The target was the pore-forming peptide amoebapore C from Entamoeba.

Target sequence: MKLFVLLCVFVLCLASQEKQQDREIPVLCPVCTSLVGKLIDLVLGGAVDKVTDYLETLCAKADGLVETLCTKIVSYGIDKLIEKILEGGSAKLICGLIHAC

Starting minibinder sequence: NQEEEQLQERVRALIQLFKLQAIVALDEAAEEGADEETLERIKEAIEEKFEKFKERAREASEEELEEIMEEAADAKEEFIEELEELLEEEEEHQ

Here is the predicted structure of the unmutated complex.
């Protein structure tokens, strides 16, 4: 009895979570461009080898919308994000690629 | 209303990002061997300053939110500059 109820709640929670991300994009976009702008500064300043550590340290302490942004960056792939920066992508372009703008 | 709440949430999220960026700079200074007692004082200052910004933003008007965000961005840059100056002083002694 309890196990069946737990499984039903778990399945319903998984089904509903995907739609909530669309509501966060207007708030998330400026947070993303601020963070990615810093990453671009690191790359252009010759510190590309520090981008992964920077993100991991920042994201380990993140909560709320910053944590949501961190999840999107990790899902996209930190190495892919660095590649887009090296190709000359702007912060807004890159944030669009990770679905934060 | 919803627009004001959304703007307050946006500004609070930006303040949290600025705090975390200052904390990353503090961790980098620790890895470079900066004085631990000085770093602890700076960490406590960061925590206190950005908590106050977040509290001010909770029910702030649009004009107040713009001022708070500018002050928070400036505070982040000031902490980062203080950490960079600390590393320069430590490098001179080593």
């Amino acid at each position: 009895m309890k196990l069946f109820v737990l499984l039903c709640v778990f399945v319903l929670c998984l089904a509903s979570q995907e739609k909530q991300q669309d509501r966060e994009i207007p708030v998330l976009c400026p947070v993303c461009t601020s963070l990615v702008g810093k990453l671009i500064d690191l790359v252009l300043g010759g510190a590309v080898d520090k981008v992964t550590d920077y993100l991991e340290t920042l994201c380990a302490k993140a909560d709320g919308l910053v944590e949501t942004l961190c999840t999107k960056i990790v899902s996209y792939g930190i190495d892919k994000l660095i590649e887009k920066i090296l190709e000359g992508g702007s912060a807004k372009l890159i944030c669009g690629l990770i679905h934060a703008c | 209303n919803q627009e004001e709440e959304q703007l307050q949430e946006r500004v609070r999220a930006l303040i949290q990002l600025f705090k975390l960026q200052a904390i990353v700079a503090l961790d980098e200074a620790a890895e470079e061997g900066a004085d631990e007692e000085t770093l602890e004082r700076i960490k406590e200052a960061i925590e206190e300053k950005f908590e106050k910004f977040k509290e001010r933003a909770r029910e702030a008007s649009e004009e107040e939110l713009e001022e708070i965000m500018e002050e928070a961005a400036d505070a982040k840059e000031e902490f980062i500059e203080e950490l960079e100056e600390l590393l320069e002083e430590e490098e001179e002694h080593q």

All structures and binding outcomes described here came from computation, not from measurement.

## Variant 1: F18->H + D27->E

The replacements F18->H + D27->E, both in binder helix 1, gave a variant superior to the starting design by the score. D27 had only grazed target T57 and K61, whereas E27 formed a salt bridge with K61, plausibly through its longer reach. F18 had no stable target contact, H18 brushed target S34, and binder L17 lost its packing against target V31. Neither replacement was tested alone, and both passed into the parent, the design on which the next variant was built.

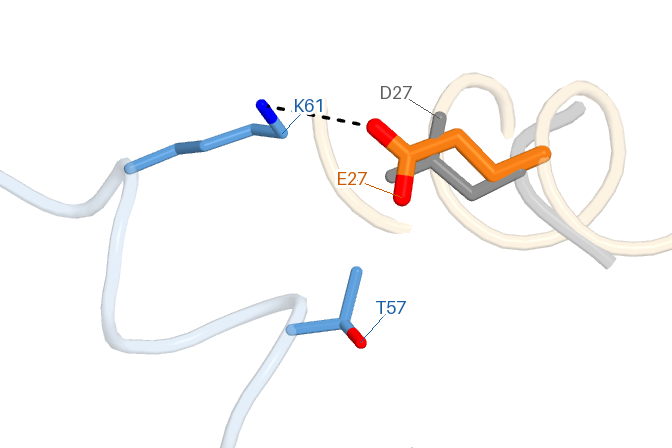
D27->E beside target T57 and K61, with the old side chain in gray, the new one in orange and target residues in blue. Here and below, any dashes link polar atoms that lie close in one sampled model; the text goes by what most predictions agree on, which may be fewer bonds.

## Variant 2: L20->A

With L20->A in helix 1, the binder was far less likely to bind than the parent, by the model. L20 had rested against target L58, K61 and A62, but alanine reached only L58. Binder Q16 also lost its hydrogen bond to target D63 and its contact with V66, while binder L17 traded target L58 for V31. The leucine's bulk probably helped seat its neighbors, and it was retained.

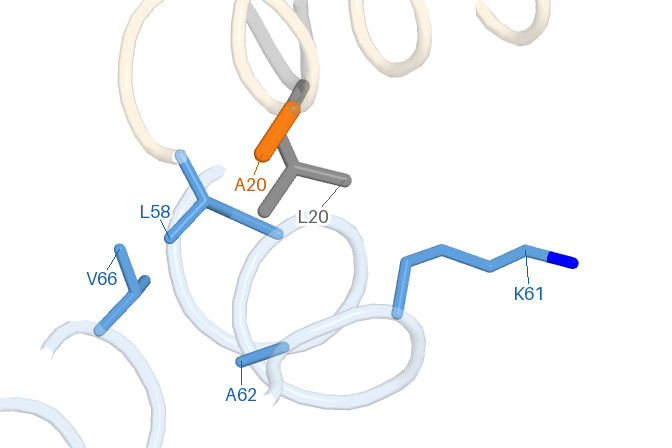
L20->A with target L58, K61, A62 and V66.

## Variant 3: Q21->E

Q21->E, in helix 1, was superior by the score and was carried forward. Q21 had formed a hydrogen bond with target Y54, while E21 made only marginal contact with target L35, K38, Y54 and L58. These contacts did not explain the gain, although the new negative charge may have been attracted to K38.

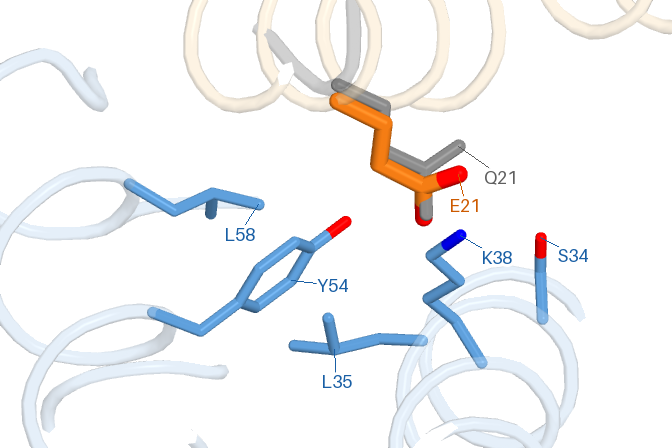
Q21->E among target S34, L35, K38, Y54 and L58.

## Variant 4: L20->N + E21->F + E28->L

The helix 1 combination L20->N + E21->F + E28->L was far inferior to the parent by the score and was discarded. The binder could not be placed reliably on the target, leaving its new contacts unknown. Asparagine put a polar group where leucine had met target L58, K61 and A62. The other replacements removed acids that had lain near target K38 (binder E21) and Y54 (binder E28). Any of the three could have contributed.

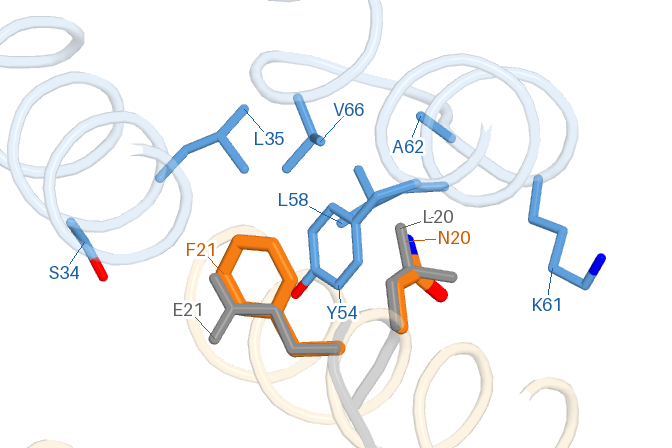
E21->F and L20->N laid onto the parent's pose, with target S34, L35, Y54, L58, K61, A62 and V66.

## Variant 5: L14->F

By the model, L14->F in helix 1 left the binder about as likely to bind as the parent. L14 had packed against target V31, whereas phenylalanine skimmed P30, V31 and S34. The larger ring apparently exchanged one close contact for several loose ones, and the parent kept L14.

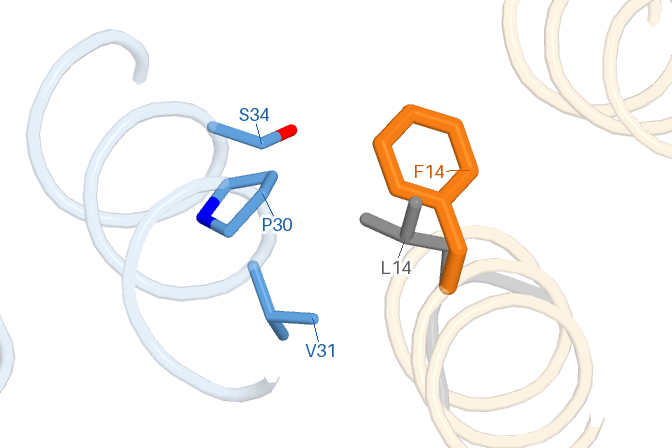
L14->F near target P30, V31 and S34.

## Variant 6: Q6->N + Q16->M + E27->K

Together, Q6->N + Q16->M + E27->K in helix 1 made binding far less likely by the model, and the parent stood. No dependable binding arrangement emerged. Asparagine shortened a side chain that had lain against target V27, and methionine lacked the amide of Q16, which had hydrogen-bonded to target D63. Lysine put a like charge in place of the salt bridge partner of target K61. The chemistry at positions 16 and 27 looked unfavorable, but the effects were not separated.

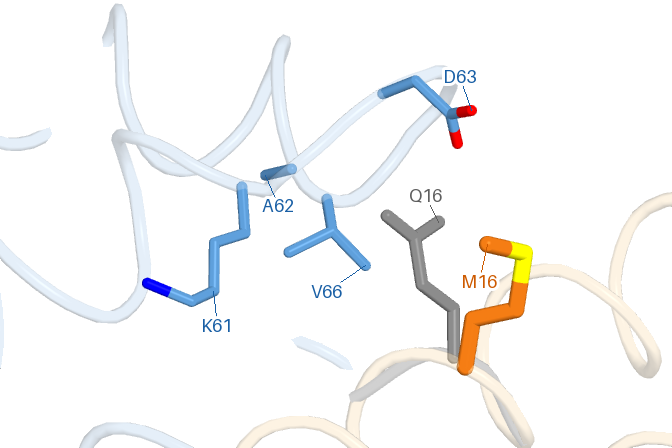
Q16->M laid onto the parent's pose, with target K61, A62, D63 and V66.

## Variant 7: E27->L

The single helix 1 replacement E27->L was far inferior by the score and was not kept. The salt bridge with target K61 disappeared, and the binder shifted, with L27 lying against target Y54. Binder R12, E21 and E47 gained salt bridges with target D63, K38 and K61, respectively, while binder R10, L14 and Q16 lost their packing against target P30, V31 and D63. The new charge pairs evidently did not compensate, suggesting that E27 had helped hold the helix in a favorable position.

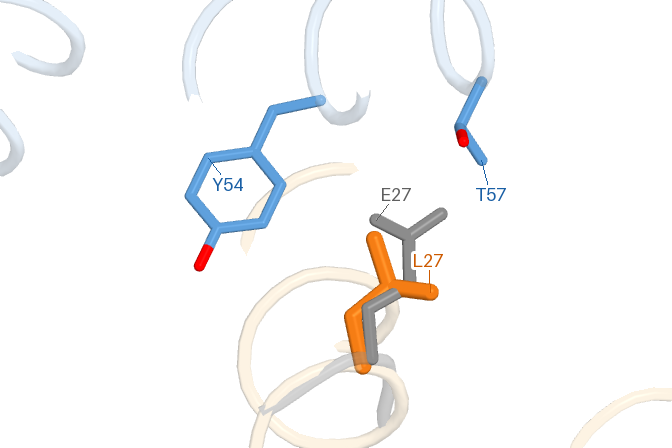
E27->L with target Y54 and T57, the parent laid onto the variant's pose.

## Variant 8: I80->E

I80->E, in helix 3, made the binder more likely to bind, by the model. Isoleucine had scarcely reached target K38, whereas glutamate formed a salt bridge with it. An acid probably suited this lysine better than a hydrocarbon did, adding an attachment point outside helix 1. The variant became the parent.

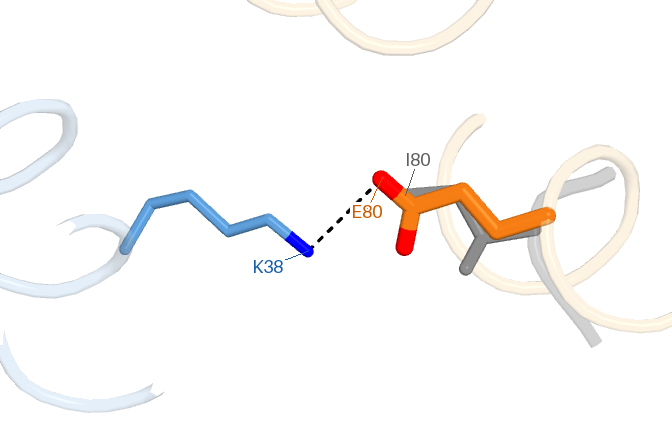
I80->E with target K38.

## Variant 9: A13->L + E21->V

By the score, A13->L + E21->V in helix 1 was far inferior to the parent, which was retained. The predicted complex was too uncertain to assign contacts. A13 had sat against target V31 and L65, where leucine may have been too bulky. Valine removed the negative charge that E21 had held near target K38. Either replacement, or both, could have caused the decline.

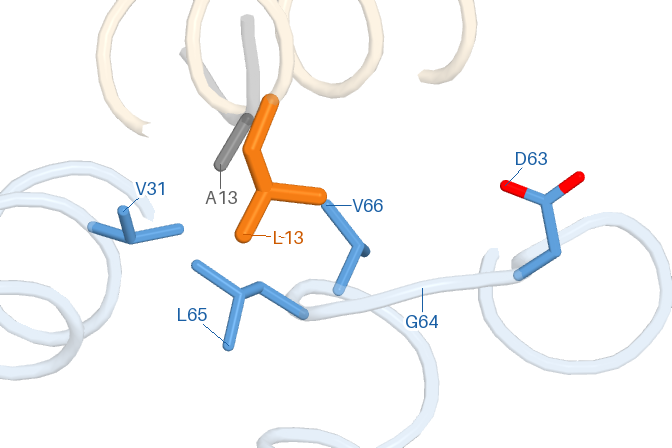
A13->L laid onto the parent's pose, with target V31, D63, G64, L65 and V66.

## Variant 10: R10->T + Q16->H + D74->Q

The variant carrying R10->T + Q16->H + D74->Q was superior by the score and became the parent. In helix 1, T10 met target P30 as arginine had. H16 preserved the glutamine's hydrogen bonds to the side chain and backbone of target D63, along with its packing against D63 and V66. Position 74, in helix 3, had no persistent target contact before or after. The unchanged contacts did not account for the gain, and no single replacement could be credited.

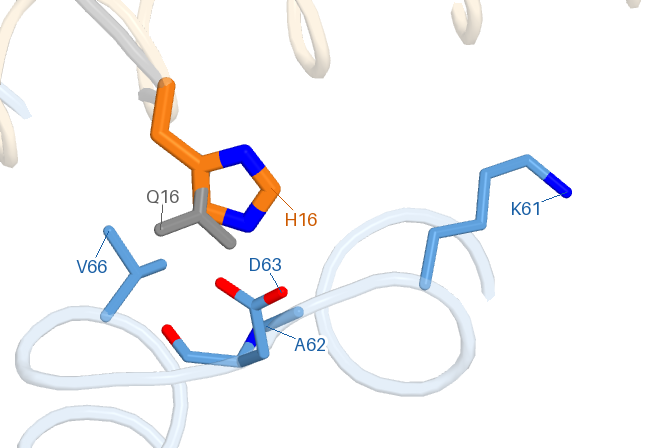
Q16->H beside target K61, A62, D63 and V66.

## Variant 11: L83->I

L83->I, in helix 3, was comparable to the parent by the score and was not adopted. Neither side chain engaged the target steadily, so this exchange of similar hydrophobic residues presumably left the interface undisturbed.

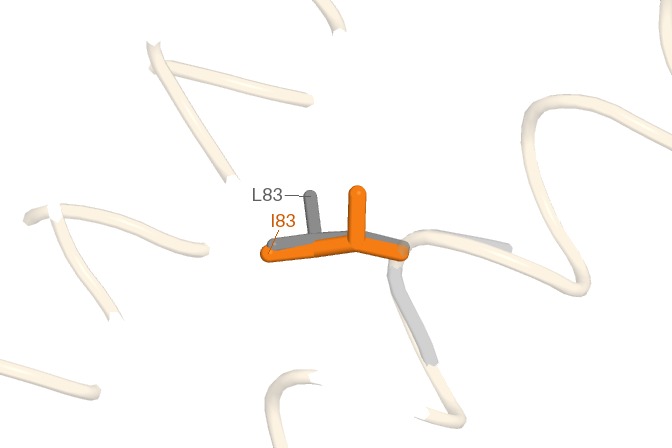
L83->I, with no target residue near enough to be drawn.

## Variant 12: E21->R + V24->A + E27->R

After E21->R + V24->A + E27->R in helix 1, the binder was far less likely to bind, by the model. Its position on the target could not be established. The arginines reversed the charges near target K38 and K61, which probably introduced repulsion, and alanine trimmed a valine that had nestled against target Y54, T57 and L58. Their individual costs remained unknown, and none was carried forward.

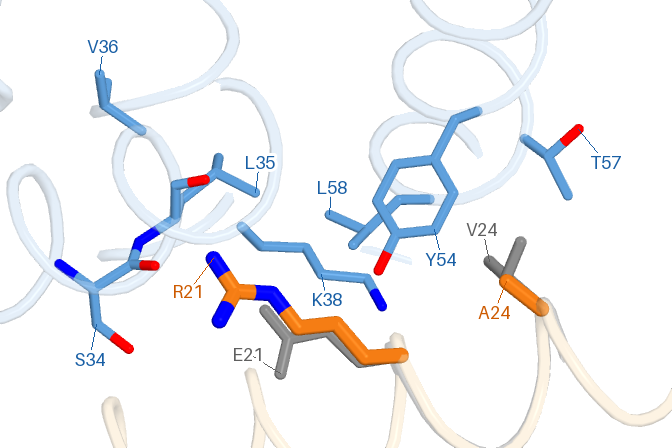
E21->R and V24->A laid onto the parent's pose, with target S34, L35, V36, K38, Y54, T57 and L58.

## Variant 13: S61->N

S61->N, in a binder loop, left the likelihood of binding essentially unchanged by the model. Neither serine nor asparagine made lasting contact with the target, consistent with a position outside the interface. The parent kept S61.

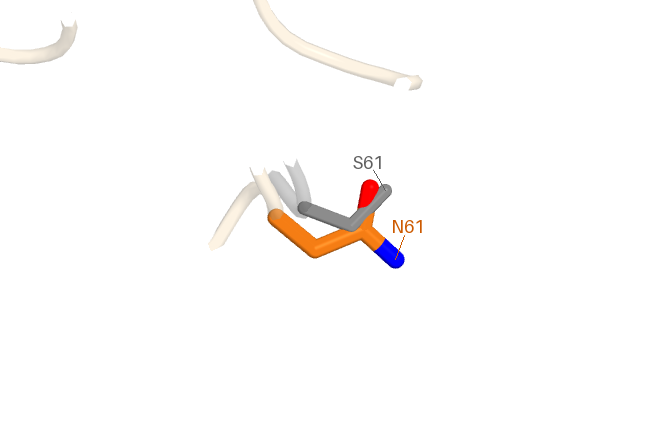
S61->N, with no target residue close enough to appear.

## Variant 14: L14->F + E27->Y

The helix 1 pair L14->F + E27->Y proved far inferior by the score and was dropped. F14 kept the contact with target V31 and added P30, while Y27 lay against target T57 and K61 without the former salt bridge. Binder H16 gained contact with target A62, but binder T10 lost target P30, and binder L17 lost target S34 and V66. Because L14->F alone had been neutral in an earlier parent and E27->L had been very costly, losing the glutamate was the likelier cause.

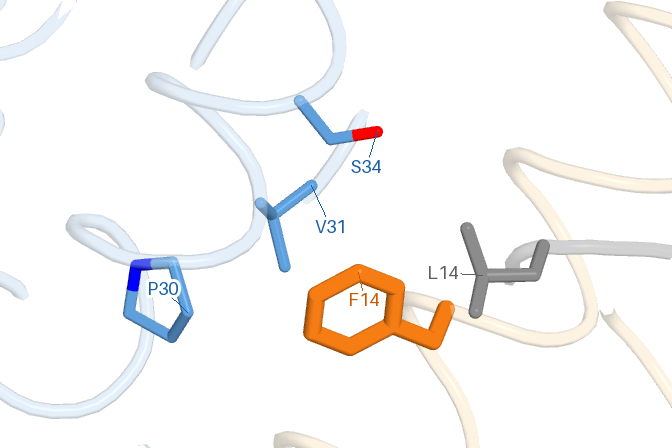
L14->F with target P30, V31 and S34.

## Variant 15: A13->M

By the model, A13->M in helix 1 was less likely to bind than the parent. Methionine kept the alanine's contact with target L65 and added V27, while binder L17 and L20 gained target V31 and V66, respectively. However, binder Q6 lost target V27, and binder H16 lost both its packing against target D63 and its hydrogen bond to that residue's backbone. The extra bulk may have displaced these neighbors, and A13 was retained.

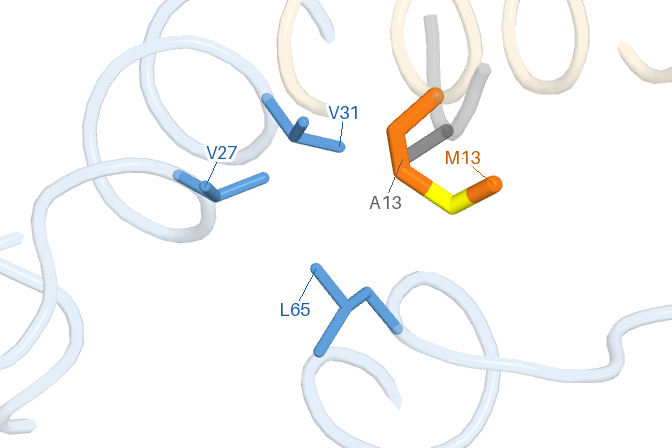
A13->M among target V27, V31 and L65.

## Variant 16: I23->F

I23->F, in helix 1, was about level with the parent by the score and was not taken up. Isoleucine had leaned against target K61, whereas phenylalanine had no consistent target contact. That packing therefore seemed to contribute little.

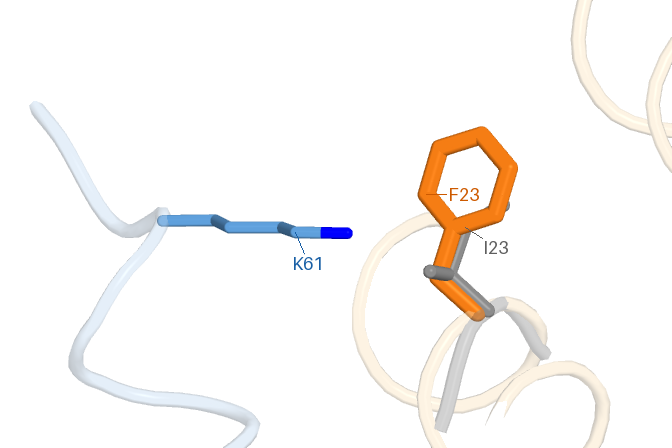
I23->F with target K61.

## Final design

Variant 10 was the best design overall and was far superior to the start by the score. It carried R10->T + Q16->H + F18->H + Q21->E + D27->E + D74->Q + I80->E, and its interface was predicted with confidence.

Final sequence: NQEEEQLQETVRALIHLHKLEAIVALEEAAEEGADEETLERIKEAIEEKFEKFKERAREASEEELEEIMEEAAQAKEEFEEELEELLEEEEEHQ

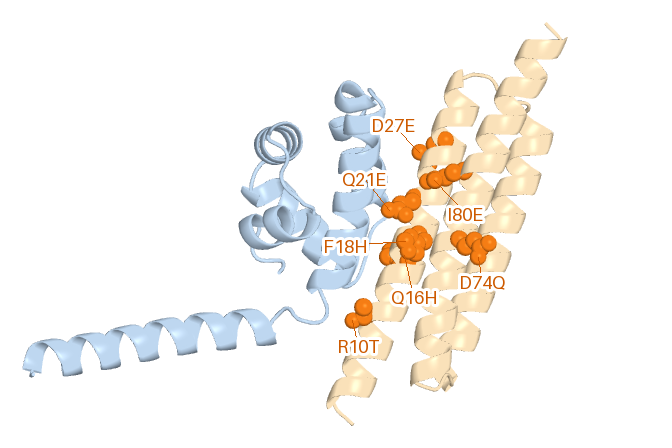
The final complex, with the target in pale blue, the binder in pale orange and side chains that differ from the start as orange spheres.

## What the predictions favored

The predictions favored a binder helix with a hydrophobic face against the target's helices. At its center, binder L17 met target S34, L35, L58 and V66, binder L20 met target L58, K61 and A62, and binder V24 met target Y54, T57 and L58. Of these, only position 20 was varied alone, and leucine was strongly preferred to alanine. Binder Q6, E9, T10 and L14 extended the interface across target V27, P30 and V31. A small side chain suited binder position 13, against target L65, and hydrogen-bonding histidine or glutamine suited position 16, against target D63.

Acids were favored opposite the target's lysines: binder E27 paired with target K61, and binder E80 with target K38, near which binder E21 was also preferred to glutamine. Binder K76 remained close to target K38, a possible repulsion that went untested. By the model, the changes to avoid were shrinking L20, enlarging A13, and exchanging E27 for an uncharged or basic residue, although basic residues were tried there only alongside other replacements.